The target is an SCP domain-containing protein from Actinomycetes.

Target sequence: MENKVVSLVNVERARRGLGRLRIDERLRRSARGHSEDMAERDYFAHQGPRGLSPFERMLAAGVEEPAGENIACGQDTPAQVVHAWMQSVPHRRNILHKDFGTIGVGLYVHAGIPWWTQNFGY

Starting nanobody sequence: EVQLVESGGGLVQPGRSLTLSCAASGFSISKYPMGWYRQAPGKQRELVAAIGKRGTYYADSVKGRFTISRDNAKNSIYLQMNSLRPEDTALYYCAALTRIRGGLEIYWGQGTQVTVSS

All structures and binding outcomes described here are computed predictions, and none has been measured in an experiment.

## Step 1: Leu97His

The mutation Leu97His, in the binder's CDR3, is predicted to be helpful. Histidine lies against target Phe55 and Leu59, just as leucine does. Elsewhere, binder Arg54 gains contact with target Tyr122 and binder Tyr57 with target Ala67 and Gly68, while the losses include a hydrogen bond from binder Tyr37 to target Glu56. The benefit may therefore come from a small resettling of the interface. This design becomes the reference, the best so far, on which new mutations are made and judged.

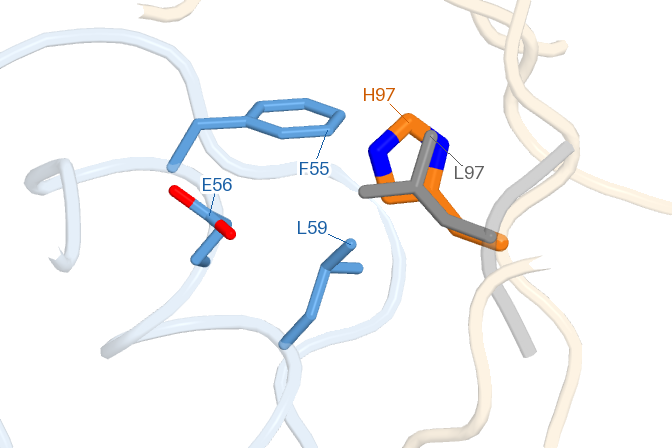
Leu97His beside target Phe55, Glu56 and Leu59, with the old side chain gray, the new one orange and target residues blue. Each close-up shows one of several predicted models, with close polar atoms joined by dashes; the text goes by what most predictions agree on, which may be fewer bonds.

## Step 2: Arg54Phe

With Arg54Phe in CDR2, predicted affinity decreases sharply. Arginine rests against target Glu65 and Tyr122, and its backbone hydrogen bonds to that glutamate. The phenylalanine variant has no reliable binding pose, which suggests that a flexible, positive side chain suits this acidic spot better than a neutral ring. Arg54 stays.

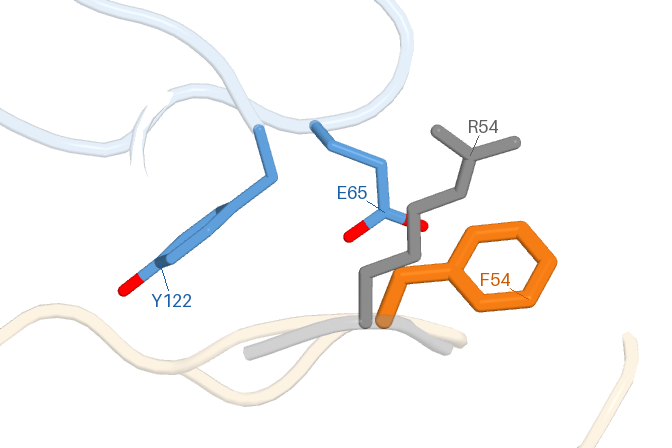
Arg54Phe overlaid on the reference pose, near target Glu65 and Tyr122.

## Step 3: Tyr57Phe

Tyr57Phe, also in CDR2, is predicted to be harmless but brings no clear gain. Tyrosine covers target Pro54, Phe55, Ala67 and Gly68, and phenylalanine extends this to Met58 and Pro66. The hydroxyl seems dispensable on this largely nonpolar patch. The reference is unchanged.

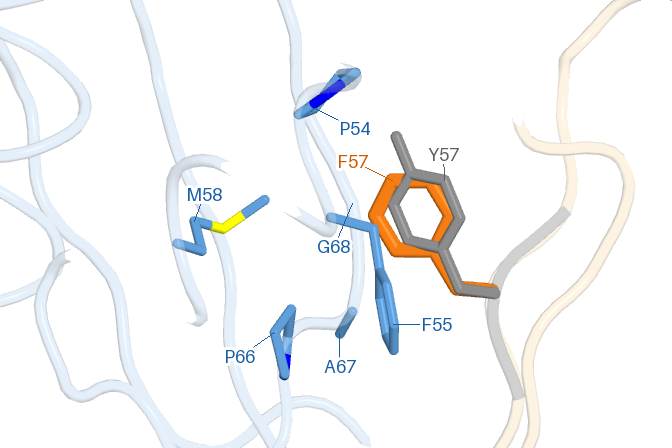
Tyr57Phe among target Pro54, Phe55, Met58, Pro66, Ala67 and Gly68.

## Step 4: Leu104Tyr

The calculation strongly disfavors Leu104Tyr in CDR3. Leucine makes a hydrophobic contact with Leu59 on a target helix, whereas the tyrosine variant cannot be placed with confidence. A large, rigid ring may fit poorly against the helix, and the mutation is dropped.

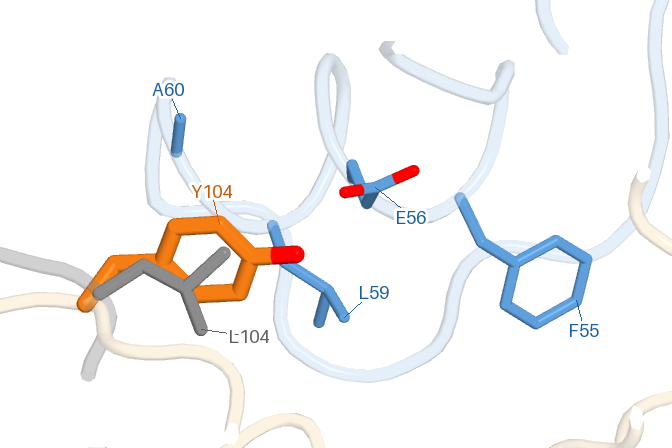
Leu104Tyr beside target Phe55, Glu56, Leu59 and Ala60.

## Step 5: Tyr57Met

Predicted affinity is about the same after Tyr57Met. Like phenylalanine, methionine keeps the tyrosine's partners and adds target Met58 and Pro66, so the patch appears to accept a nonpolar side chain without a ring. The reference keeps tyrosine.

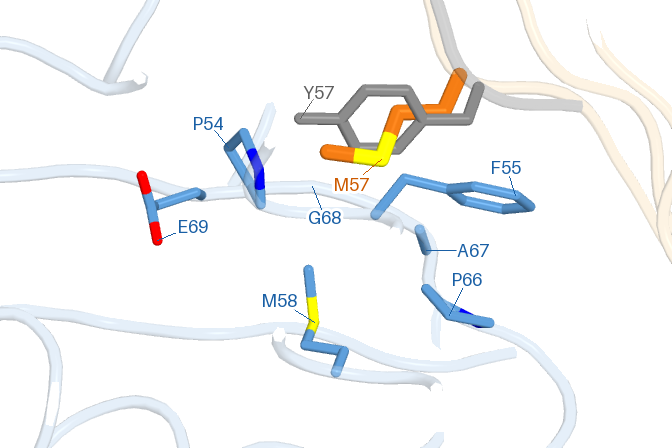
Tyr57Met with target Pro54, Phe55, Met58 and Pro66 through Glu69.

## Step 6: Ser28Thr, Tyr57Phe and His97Phe

Together, Ser28Thr, Tyr57Phe and His97Phe are expected to reduce affinity. Binder position 28, in CDR1, has no lasting contact with the target in either form, and both new phenylalanines keep the partners of the residues they replace. The contacts do not explain the decline. Since Tyr57Phe alone is neutral, suspicion falls on the other two mutations or on the combination. None is carried forward.

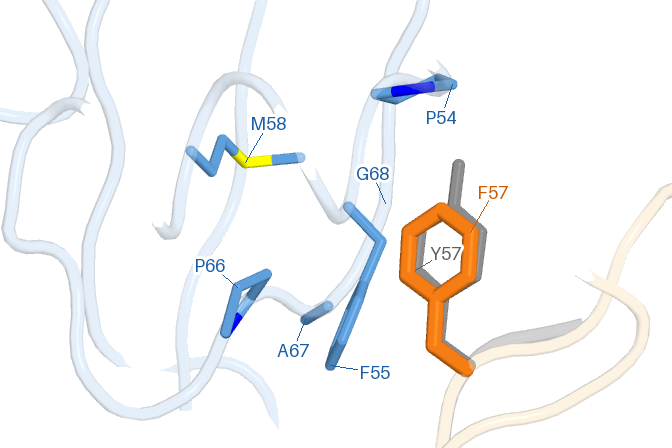
The Tyr57Phe mutation of this set, with target Pro54, Phe55, Met58 and Pro66 through Gly68.

## Step 7: Leu104His

Leu104His is predicted to be very harmful. Histidine keeps the contact with target Leu59 and adds Ala60, but binder framework residues Gln44 and Arg45 lose hydrogen bonds to target Gly48 and Gln47, respectively. Taken with the tyrosine result, this suggests that an aliphatic side chain suits the site better than a ring with polar atoms. Leucine remains.

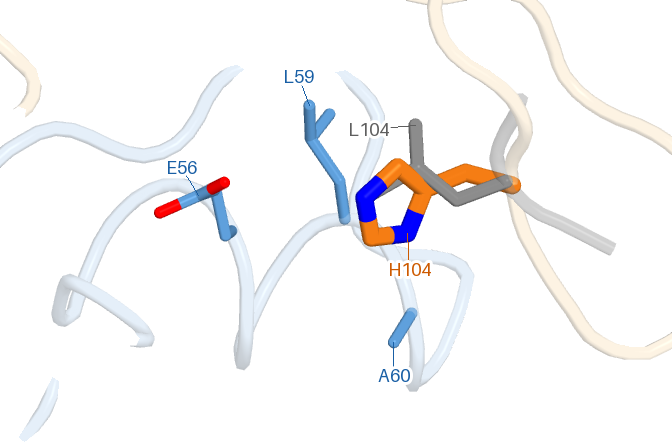
Leu104His next to target Glu56, Leu59 and Ala60.

## Step 8: Gly52Thr

Gly52Thr, in CDR2, leaves predicted affinity essentially unchanged. Glycine only grazes target Glu65, while threonine hydrogen bonds to it and leans on target Phe55. Meanwhile, binder Gln44 and Arg45 lose hydrogen bonds to the target loop running from Gln47 to Pro49. Gains and losses may cancel, and the mutation is not adopted.

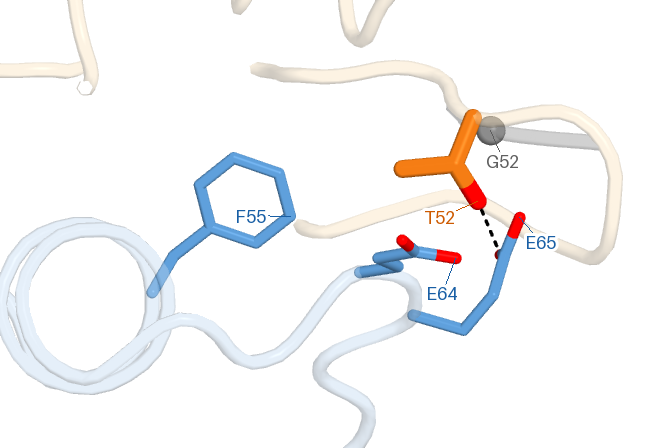
Gly52Thr with target Phe55, Glu64 and Glu65.

## Step 9: Gly55Trp

Predicted affinity is far lower with Gly55Trp in CDR2. The glycine lies just within reach of target Glu65 and Tyr122, and with tryptophan no dependable pose emerges. The binder loop may lack room for the bulky ring, or may need a backbone shape that glycine adopts easily. Glycine is retained.

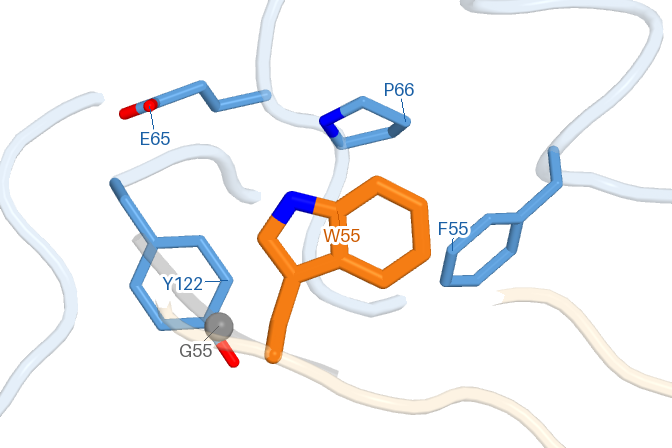
Gly55Trp near target Phe55, Glu65, Pro66 and Tyr122.

## Step 10: Gly52Glu

Gly52Glu is expected to reduce affinity greatly. No convincing complex is modelled, so there are no new contacts to read. The mutation would put a long, negative side chain beside target Glu65, making both repulsion and crowding plausible. The reference stands.

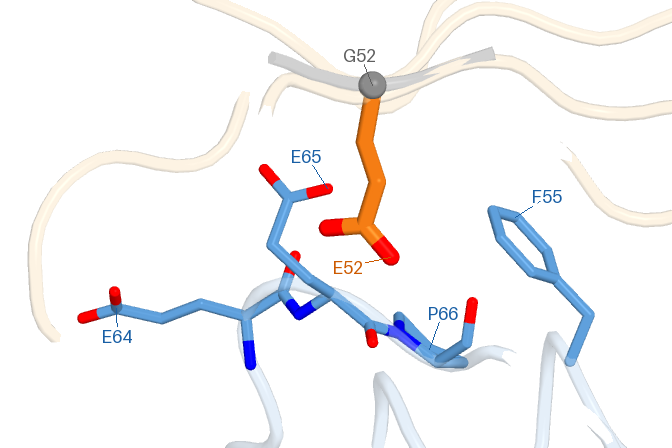
Gly52Glu superimposed on the reference pose, with target Phe55, Glu64, Glu65 and Pro66.

## Step 11: Gly52Val

Predicted affinity increases with Gly52Val. Where glycine offers almost no contact, valine nestles against target Phe55, Glu65 and Tyr122, and binder Arg54 gains a salt bridge to that glutamate. As with threonine, binder Gln44 and Arg45 give up hydrogen bonds. Valine resembles threonine in shape but has a methyl in place of the hydroxyl, which may suit the two aromatic neighbors better. This design is the new reference.

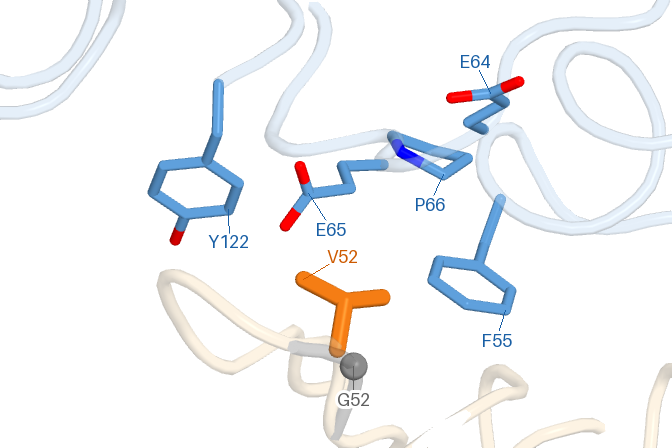
Gly52Val among target Phe55, Glu64, Glu65, Pro66 and Tyr122.

## Step 12: Val52Arg

Val52Arg is heavily disfavored by the calculation. Valine's fit against target Phe55, Glu65 and Tyr122 gives way to an uncertain pose, even though arginine's charge complements the glutamate. Long side chains of both charges fare badly here, so the site probably calls for something compact and uncharged. Valine stays.

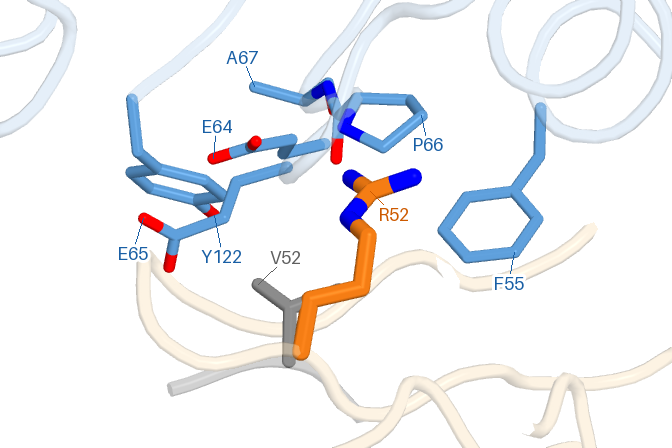
Val52Arg laid over the reference pose, with target Phe55, Glu64 through Ala67, and Tyr122.

## Step 13: Tyr57Phe, Thr98Lys and Ile106Thr

The combination of Tyr57Phe, Thr98Lys and Ile106Thr is expected to enhance affinity. In the current reference, binder Tyr57 touches only target Pro54 and Phe55, and phenylalanine adds Met58, Pro66, Ala67 and Gly68. Binder Pro33 also gains contact with target Leu59, and binder Gln44 forms hydrogen bonds to target Gln47 and Gly48.

CDR3 positions 98 and 106 make no stable target contact before or after, though they could influence the loop's shape. It is tempting to credit the phenylalanine, but it is neutral alone in step 3 and is not isolated here. All three mutations enter the reference.

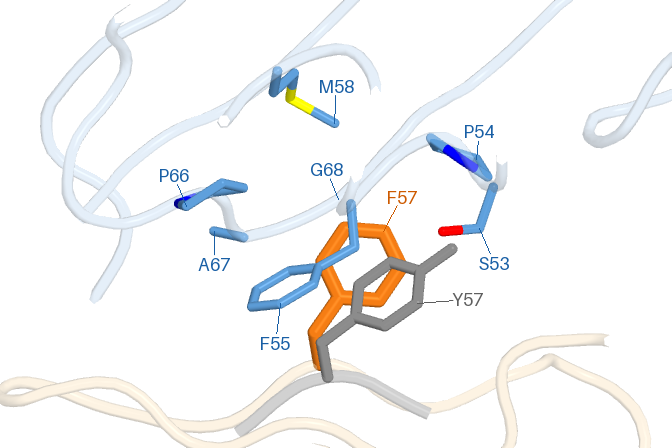
The Tyr57Phe mutation of this set, with target Ser53 through Phe55, Met58 and Pro66 through Gly68.

## Step 14: Thr56Ser, His97Gln and Leu104Ile

Predicted affinity decreases steeply when Thr56Ser, His97Gln and Leu104Ile are made together. In CDR2, serine preserves threonine's backbone hydrogen bond to target Tyr122. In CDR3, both new residues still meet target Leu59, but glutamine loses target Phe55 and isoleucine loses target Glu56. Thinner coverage of the helix may be responsible, although the individual effects cannot be separated. The set is discarded.

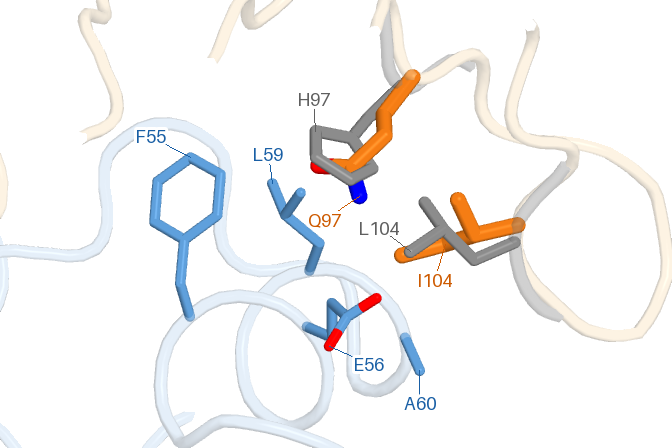
Leu104Ile and His97Gln beside target Phe55, Glu56, Leu59 and Ala60.

## Step 15: Ala50Tyr

Ala50Tyr, in CDR2, is predicted to be highly harmful. Tyrosine keeps alanine's contact with target Phe55, reaches target Pro66, and hydrogen bonds to the target backbone at Pro66 and Ala67. However, binder Thr56 loses its bond to target Tyr122, and binder Phe57 loses target Pro54 and Met58. The large ring appears to make its contacts by displacing its neighbors. Alanine is kept.

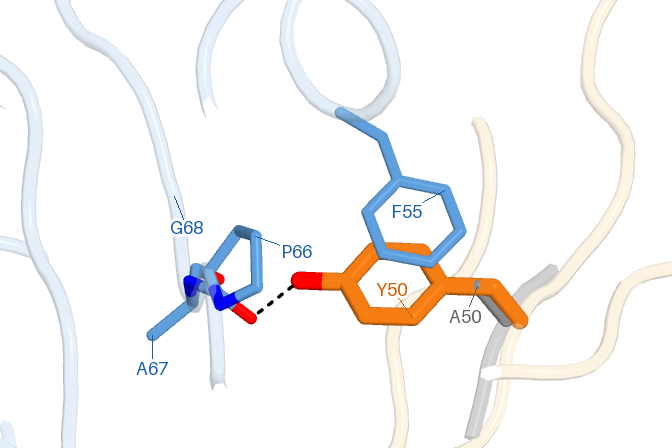
Ala50Tyr with target Phe55, Pro66, Ala67 and Gly68.

## Step 16: Pro33Ala, His97Leu and Thr106Ile

With Pro33Ala, His97Leu and Thr106Ile, predicted affinity is much lower. In CDR1, proline spans target Phe55 and Leu59, while alanine reaches only the former. Binder Leu97 keeps histidine's partners, and binder Ile106 merely brushes target Glu56. Framework hydrogen bonds to target Gln47 also disappear. Undoing step 1 and trimming the proline could both contribute, but neither is tested alone here. The reference does not change.

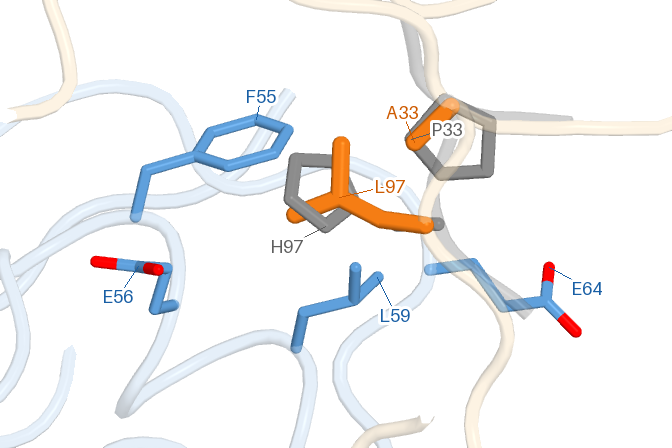
His97Leu and Pro33Ala near target Phe55, Glu56, Leu59 and Glu64.

## Step 17: Phe57Glu

The calculation disfavors Phe57Glu. Of the broad patch that phenylalanine covers, glutamate retains only target Ala67, and a new hydrogen bond to target Tyr122 apparently cannot compensate. Since tyrosine, phenylalanine and methionine are all accepted here, nonpolar bulk is probably what matters. Phenylalanine remains.

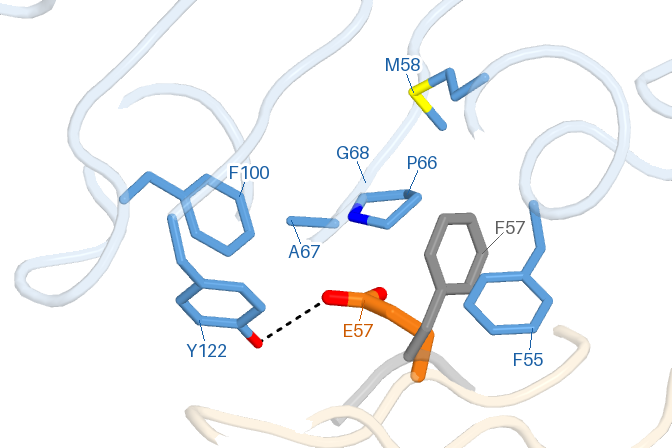
Phe57Glu with target Phe55, Met58, Pro66 through Gly68, Phe100 and Tyr122.

## Step 18: Ala50Ser, Lys53Thr and Gly55Thr

The CDR2 mutations Ala50Ser, Lys53Thr and Gly55Thr are together expected to reduce affinity severely. In the reference, the alanine meets target Phe55, the lysine's backbone bonds to target Glu65, and the glycine skims target Tyr122. The variant has no trustworthy pose. Replacing the glycine has a similar result in step 9, which makes it a suspect, but the other mutations may matter too. None is kept.

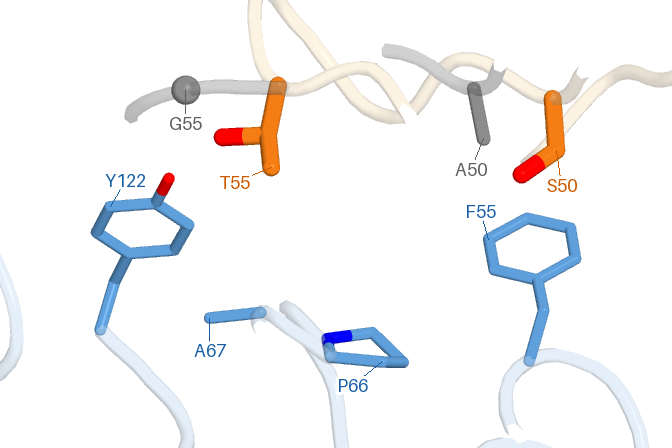
Gly55Thr and Ala50Ser near target Phe55, Pro66, Ala67 and Tyr122.

## The final design and what the predictions favor

The best design is the reference from step 13, carrying Gly52Val, Tyr57Phe, Leu97His, Thr98Lys and Ile106Thr. Its predicted affinity is far higher than that of the starting nanobody, and its interface is modelled with confidence.

Final sequence: EVQLVESGGGLVQPGRSLTLSCAASGFSISKYPMGWYRQAPGKQRELVAAIVKRGTFYADSVKGRFTISRDNAKNSIYLQMNSLRPEDTALYYCAAHKRIRGGLETYWGQGTQVTVSS

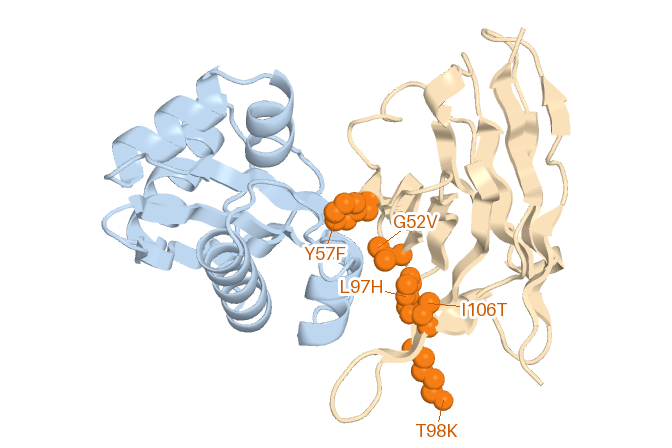
The whole final complex, with the target pale blue, the binder pale orange and side chains that differ from the start as orange spheres.

The predictions favor a binder that surrounds target Phe55 and covers nearby Leu59. Binder Pro33 and His97 touch both, while binder Leu47, Ala50, Val52 and Phe57 gather around the phenylalanine and binder Leu104 lies along the helix. On the binder, position 52 does best with a compact, nonpolar side chain, and position 57 with a large, mostly nonpolar one. Histidine is preferred to leucine at 97, and leucine to either ring tried at 104.

Polar contacts border this center. The backbones of binder Lys53, Arg54 and Thr56 hold target Glu65 and Tyr122, and the arginine adds a salt bridge to the glutamate. Binder Gln44 and Arg45 bond to the target loop from Gln47 to Pro49, although a design can improve while losing some of these framework bonds.

The predictions argue against long, charged residues at binder position 52, glutamate at 57, bulky rings at 50, 55 or 104, and exchanging Arg54 for phenylalanine. They also give little reason to chase contacts for their own sake: the hydrogen bond from binder Tyr37 to target Glu56 returns in several disfavored variants and is absent from the best design.